# A minibinder on the surface of an RNA 2',3'-cyclic phosphodiesterase

The binder covered a surface of strands and adjoining loops, where aromatic and aliphatic side chains lay among arginines and histidines. This surface belonged to an RNA 2',3'-cyclic phosphodiesterase from an unclassified Candidatus Omnitrophota organism, and the 63-residue binder met it mainly through its first two helices.

Target sequence: MRAFIAVEIDHQAKQKISELILQLKKSNADVKWVTEDQMHFTLKFLGNIDKDKVRGISDSISSVSDNFNSFKIAFSRIGAFPSLNHPAVIWLGIDKGAESLKMLNEKIEAALEKSGFERESREFKPHLTLGRVRSDKNMLGLTKLLKETAFCLRNDVQINKLTLFQSNLSPKGATYSILLQKYLQNI

Starting binder: MIKLSELSPDEAFELAADAKKYFSSDGELSSFYLWLMKDYGDNGEFSFGNIAELVEKFKKSRQ

Backbone model:
Amino acid sequence: MRAFIAVEIDHQAKQKISELILQLKKSNADVKWVTEDQMHFTLKFLGNIDKDKVRGISDSISSVSDNFNSFKIAFSRIGAFPSLNHPAVIWLGIDKGAESLKMLNEKIEAALEKSGFERESREFKPHLTLGRVRSDKNMLGLTKLLKETAFCLRNDVQINKLTLFQSNLSPKGATYSILLQKYLQNI
Amino acid sequence: MIKLSELSPDEAFELAADAKKYFSSDGELSSFYLWLMKDYGDNGEFSFGNIAELVEKFKKSRQ
């Protein structure tokens, strides 16, 4: 099975991000936009794993969640990789809570390394993916909307759990099943 | 191996991020990504471990 570890956001945040995506769709650009089920912060891809690995992964996640406090995040601005002028992947940035997400990622990397998973060599950059560009259709309209469209949530978003997802691949995109969830500490 | 049509949003981000070190400009990196989506499409398979090979194929296609 294909699996990854992520943190989820609340339903109201997902609805507001969906409203943002509807605005960006007005570009008529060729973008594969995320669905609400795909709105999360991926901490670590595990690749293709055997079912017998899930218990060990669960123990690793628990070792992190038992010793990490819940925290809040706030979204910053719309960005794009490699840039707003040359968008290939469109994302929503993090201001408040970015360092907590980075620390959580490092704890997960360390715990999974003890279980035999390779560390990610690239720097972890907290972001929420909004979509991937598939062609240059209406690219100028897309770049204009990315630069002009504002996004603001009324409240900070609480991060209170770690989730192990199974990724189910299809021609229409990925769908996710929850394998397990572990709650962070409330202090 | 994954088909490009089967990429999750986060896998698409990781692919773009993995390729960055092979390009000196954002425009060229974006062109590589769009080449993958258009020309390598549903007919191609890859792994994150072979991104350097894909970059070499792209660069040869631009002679």

All structures and outcomes were computed, and none was measured experimentally. Each trial altered the best design so far. Changed residues always belonged to the binder, and the partners named for them to the target.

## The N-terminal loop and the first two helices

The first trial combined p.Glu6Gln and p.Ala12Thr, at residues resting against the target's Leu169 and Arg132, respectively. The variant was predicted to bind about as tightly as the starting design, which was retained. Gln6 added a hydrogen bond to the Ser170 backbone and Thr12 one to Arg132, perhaps merely replacing bonds to water.

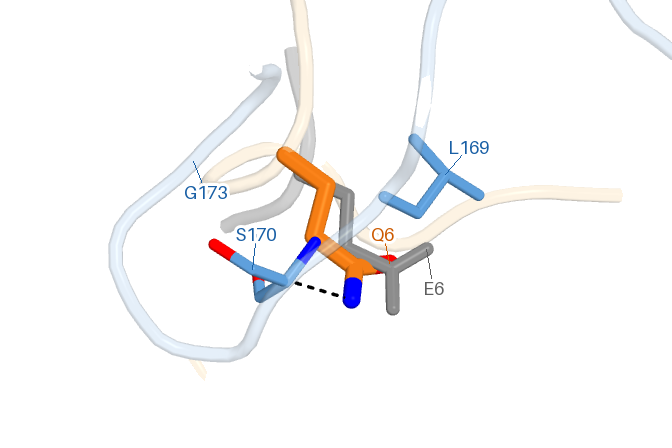
The p.Glu6Gln change beside Leu169 and Ser170, with the old side chain gray, the new one orange and target residues blue. The close-ups each come from a single predicted structure, whose polar contacts are dashed; only those that persist from model to model count as bonds in the text.

Trial 2 paired p.Asp18Glu with p.Ser30Leu. Asp18 had formed a salt bridge with Arg122 close to the like-charged Glu120, while Ser30 had touched Pro82 and His86. The prediction was enhanced binding, and both changes were carried forward. Glu18 kept the bridge while escaping Glu120, and Leu30 lay against His86, Pro87 and Ala88. Reduced repulsion and added nonpolar burial could each have contributed.

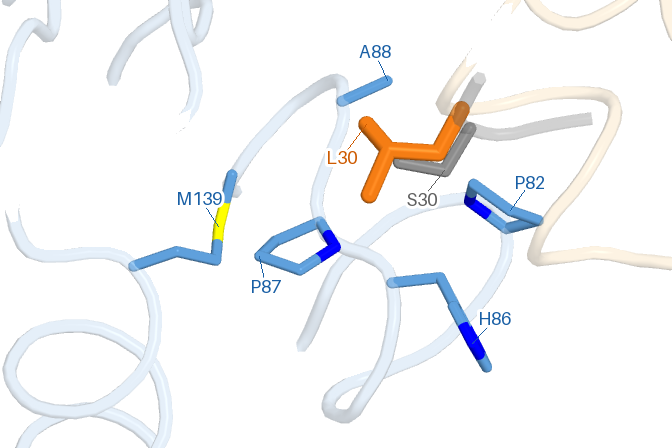
The p.Ser30Leu change among Pro82, His86, Pro87 and Ala88.

In trial 3, p.Glu11Ile and p.Glu14Leu replaced glutamates that touched Phe45 and formed salt bridges with Arg2 and Arg122, respectively. Predicted affinity matched the best design so far, and neither was kept. Both new residues contacted Phe45, and Leu14 also met Arg122. Nonpolar contact and relief from the nearby Glu120 may have offset the lost bridges.

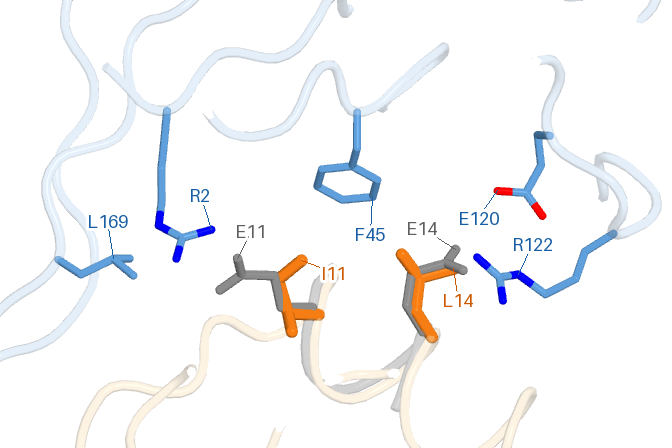
The p.Glu11Ile and p.Glu14Leu changes near Arg2, Phe45, Glu120 and Arg122.

Trial 4 introduced p.Ala16Lys and p.Tyr33Asn, where the original residues had touched Phe81 and Ala88, respectively. This variant was expected to bind about as tightly as the best design so far and was set aside. Asn33 still reached Ala88, but Lys16 left Phe81 and approached the positive Arg132. The contacts did not clearly explain this tolerance.

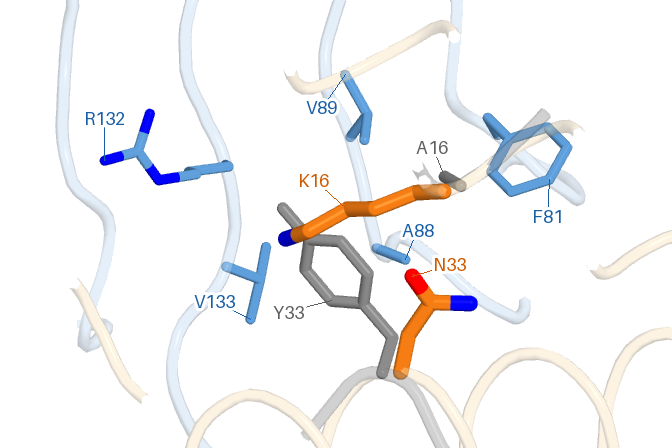
The p.Ala16Lys and p.Tyr33Asn changes near Phe81, Ala88 and Arg132.

## Contacts around Thr129, Phe45 and His86

Trial 5 joined p.Pro9Leu to p.Leu30Val. Pro9 had sat against Val34, Gln38 and Thr129, and Leu30 against the stretch from His86 to Ala88. Binding was reduced in the prediction, and the pair was dropped. Leu9 exchanged Gln38 for Gly131 and Arg132, while Val30 touched only Pro82 and His86. The shorter reach of valine was a plausible cause, although losing the rigid proline might also have mattered.

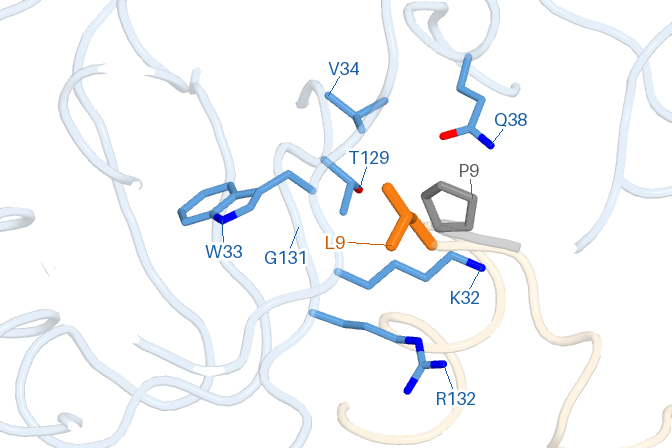
The p.Pro9Leu change near Val34, Gln38, Thr129 and Arg132.

Trial 6 tested p.Leu4Phe and p.Glu11Phe. The Leu4 backbone had hydrogen-bonded to Arg132, and Glu11 had engaged Arg2 and Phe45. Computed affinity fell below that of the best design so far, so both were discarded. Phe4 only grazed Arg132, and Phe11 kept Phe45 without the salt bridge. Since trial 3 had tolerated similar losses, poor accommodation of the rings was possibly responsible.

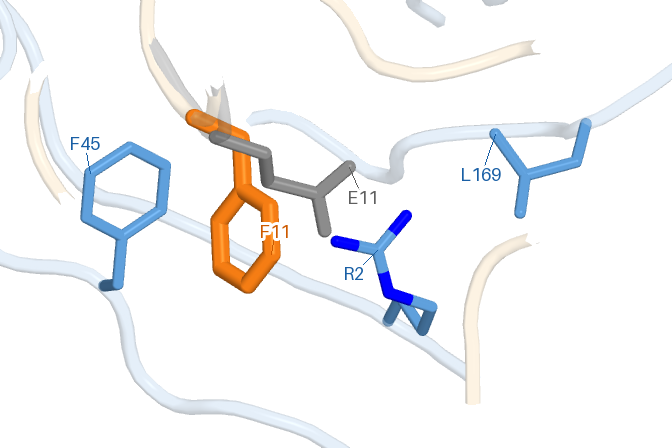
The p.Glu11Phe change with Arg2, Phe45 and Leu169.

In trial 7, p.Ile2Val shortened a residue that scarcely met Arg2, and p.Leu30Gly removed the side chain covering His86, Pro87 and Ala88. The variant was predicted to bind far less tightly and was not retained. Val2 reached Leu169, but Gly30 merely brushed Pro82. Glycine probably left the patch uncovered and may also have loosened the second helix.

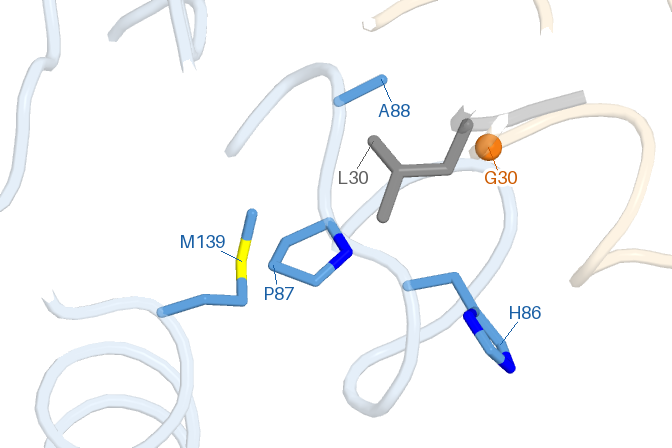
The p.Leu30Gly change beside His86, Pro87, Ala88 and Met139.

Trial 8 combined p.Glu11Asp, at the contact with Arg2 and Phe45, and p.Met37Glu, at a contact with Arg134. The calculation indicated reduced binding, and neither change was adopted. Asp11 kept its salt bridge but lost Phe45, while Glu37 stayed against Arg134 and gained a bridge to Arg132. The added charge pairing apparently failed to repay the lost nonpolar contact or the cost of stripping water from a carboxylate.

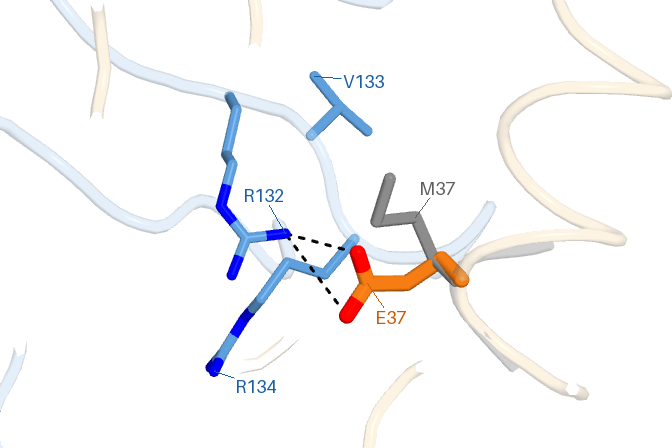
The p.Met37Glu change near Arg132, Val133 and Arg134.

## The region around Phe81 and Pro82

Trial 9 brought together p.Lys20Tyr and p.Leu29Ile, whose original side chains had leaned on Phe81 and Pro82, respectively. Modelled affinity decreased, leaving the best design so far in place. Ile29 still touched Pro82, but Tyr20 found no lasting partner, and the binder's Asp10 lost its hydrogen bond to Thr129. These losses, or the poorer helix-forming tendency of isoleucine, could have been responsible.

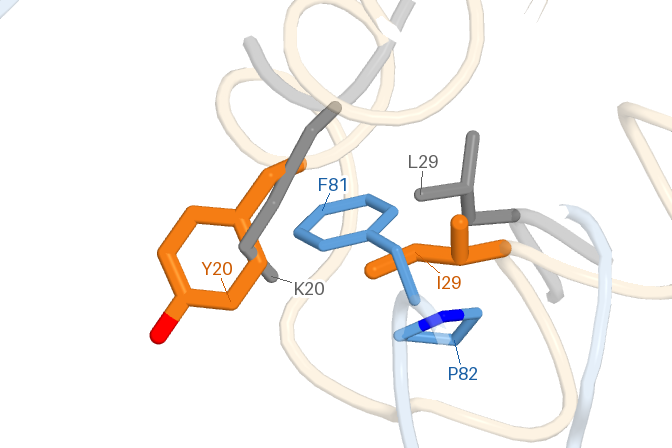
The p.Lys20Tyr and p.Leu29Ile changes beside Phe81 and Pro82.

In trial 10, p.Leu29Val and p.Leu30His altered the neighboring leucines that met Pro82 and the stretch from His86 to Ala88. The variant was expected to bind less tightly and was set aside. Val29 retained Pro82. His30 touched His86 and Met139 and hydrogen-bonded to the Pro87 backbone, but lost Ala88. A polar ring may have suited this patch less well, although valine, branched close to the backbone like isoleucine, could also have strained the helix.

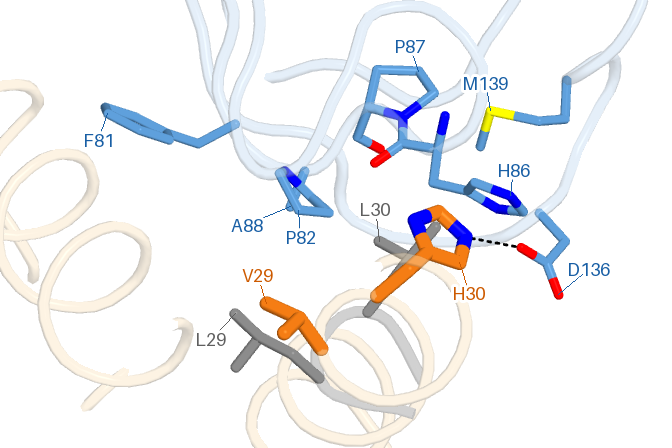
The p.Leu29Val and p.Leu30His changes near Pro82, His86, Pro87 and Met139.

## The pocket at Trp91 and its surroundings

Trial 11 paired p.Phe13Pro with p.Leu30Ala. Phe13 had nestled among Phe81, Val89, Trp91 and His127, while Leu30 had spanned His86 to Ala88. The prediction was greatly reduced binding, and both were dropped. Pro13 retained only Val89, and Ala30 reached only Pro82 and His86. Both sites presumably lost buried surface, and proline may have distorted the first helix.

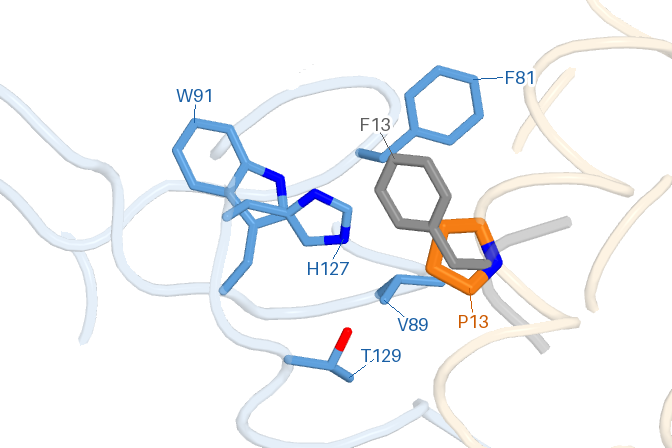
The p.Phe13Pro change among Phe81, Val89, Trp91 and His127.

Trial 12 applied p.Phe13Leu to the same pocket residue, together with p.Asp26Met at a contact with Pro82 and His86. Predicted affinity decreased relative to the best design so far, which was retained. Met26 kept the same partners, whereas Leu13 no longer reached Trp91. This suggested that the pocket preferred a full aromatic ring, though a cost from methionine could not be excluded.

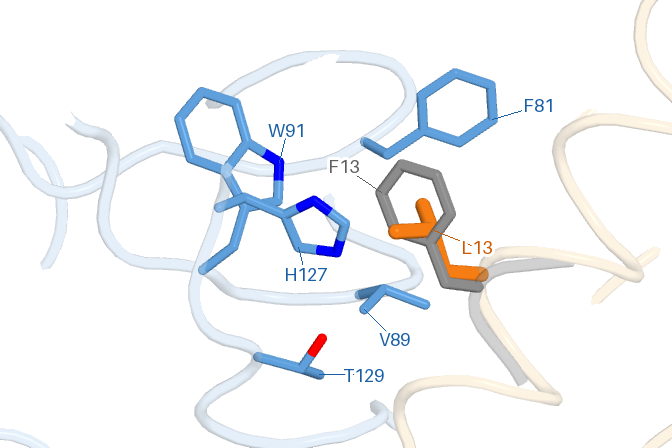
The p.Phe13Leu change with Phe81, Val89, Trp91 and His127.

Trial 13 introduced p.Pro9His, at the contact with Val34, Gln38 and Thr129, and p.Ala17Tyr, where alanine had only skimmed Phe81 and Arg122. The variant was predicted to bind about as tightly as the best design so far and was not kept. His9 added Lys32, Trp33 and a hydrogen bond to Gln38, while Tyr17 settled against Phe81 and Arg122. Both sites seemed to have room for rings without clearly rewarding them.

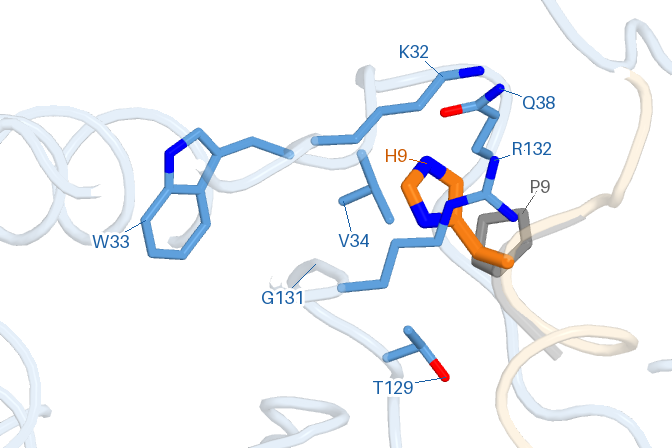
The p.Pro9His change near Lys32, Trp33, Val34, Gln38 and Thr129.

In trial 14, p.Ser8Lys replaced a residue in faint contact with Tyr176, and p.Ala17Gly one in faint contact with Phe81 and Arg122. Computed binding was reduced, and the pair was discarded. Lys8 reached Phe45 and Tyr176, but Gly17 only grazed Phe81, which the binder's Phe13 no longer touched. Glycine may have loosened the helix, or removing serine may have cost it a stabilizing cap.

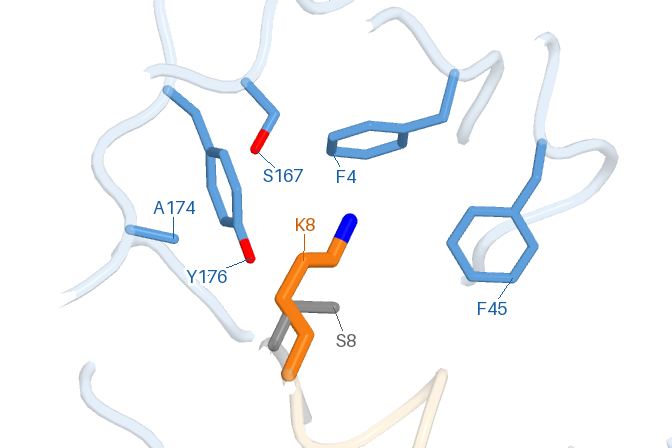
The p.Ser8Lys change beside Phe45 and Tyr176.

Trial 15 combined p.Phe13Tyr, in the pocket lined by Phe81, Val89, Trp91 and His127, with p.Ala16Leu, which replaced a residue touching Phe81. Predicted affinity increased over the best design so far, and both were carried forward. Tyr13 preserved the pocket contacts, while Leu16 extended to Ala88 and Val89 as well as Phe81. Fuller nonpolar coverage was a likely explanation, but neither change was tested alone.

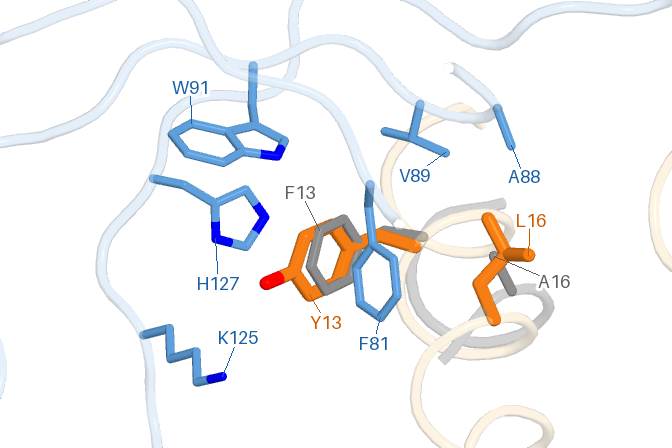
The p.Phe13Tyr and p.Ala16Leu changes among Phe81, Ala88, Val89, Trp91 and His127.

## The ends of the binder

Trial 16 revisited p.Ile2Val, at the marginal contact with Arg2, alongside p.Arg62Gln, at a third-helix residue with no persistent target partner. The variant was expected to bind about as tightly as the best design so far, and neither change was adopted. Both positions remained peripheral, which pointed to Gly30 as the likelier cause of the decline in trial 7.

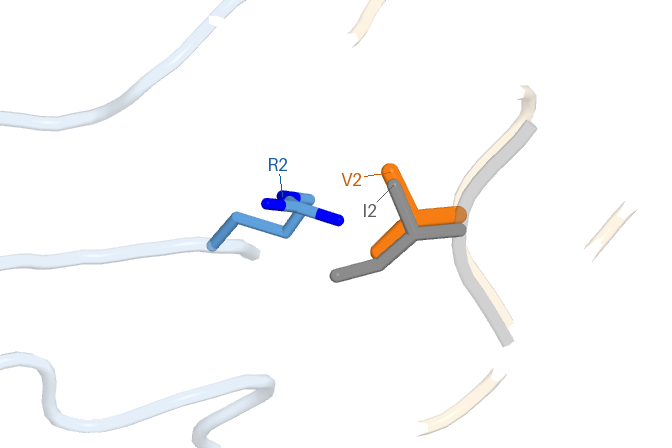
The p.Ile2Val change near the target's Arg2.

## The interface as a whole

The best design overall came from trial 15 and carried p.Phe13Tyr, p.Ala16Leu, p.Asp18Glu and p.Ser30Leu. It was predicted to bind far better than the starting design, with a confidently modelled interface.

Final binder: MIKLSELSPDEAYELLAEAKKYFSSDGELLSFYLWLMKDYGDNGEFSFGNIAELVEKFKKSRQ

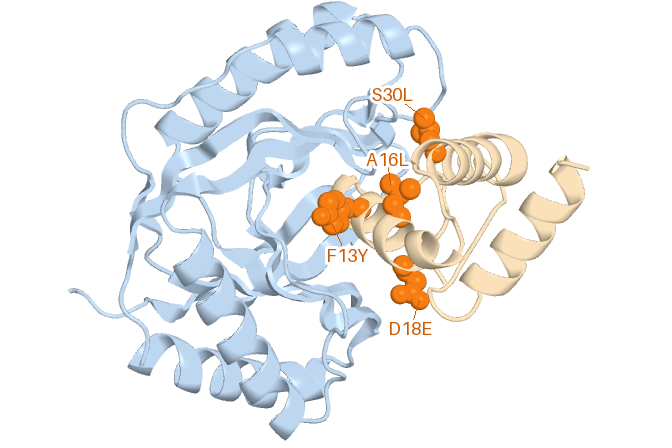
The final complex, with the target pale blue, the binder pale orange and side chains differing from the start as orange spheres.

The predictions favored an aromatic ring at binder position 13, reaching the target's Trp91, with leucine at 16 covering Phe81, Ala88 and Val89. They also favored leucine at 30, which in the final model met His86, Ala88 and Met139, and an unchanged Leu29 beside Pro82. Among the binder's polar residues, Glu18 paired with Arg122 while avoiding Glu120. Its Asp10 hydrogen-bonded to His40, Thr42 and Thr129, but was never varied.

Because every change came with a partner, these preferences remained inferences. The predictions argued against smaller residues at binder positions 13 and 30, histidine at 30, branching near the backbone at 29, and glycine or proline within the contacting helices. Extra hydrogen bonds and salt bridges did not reliably help, and the favored designs were those that covered the target's nonpolar patches while keeping its arginines paired.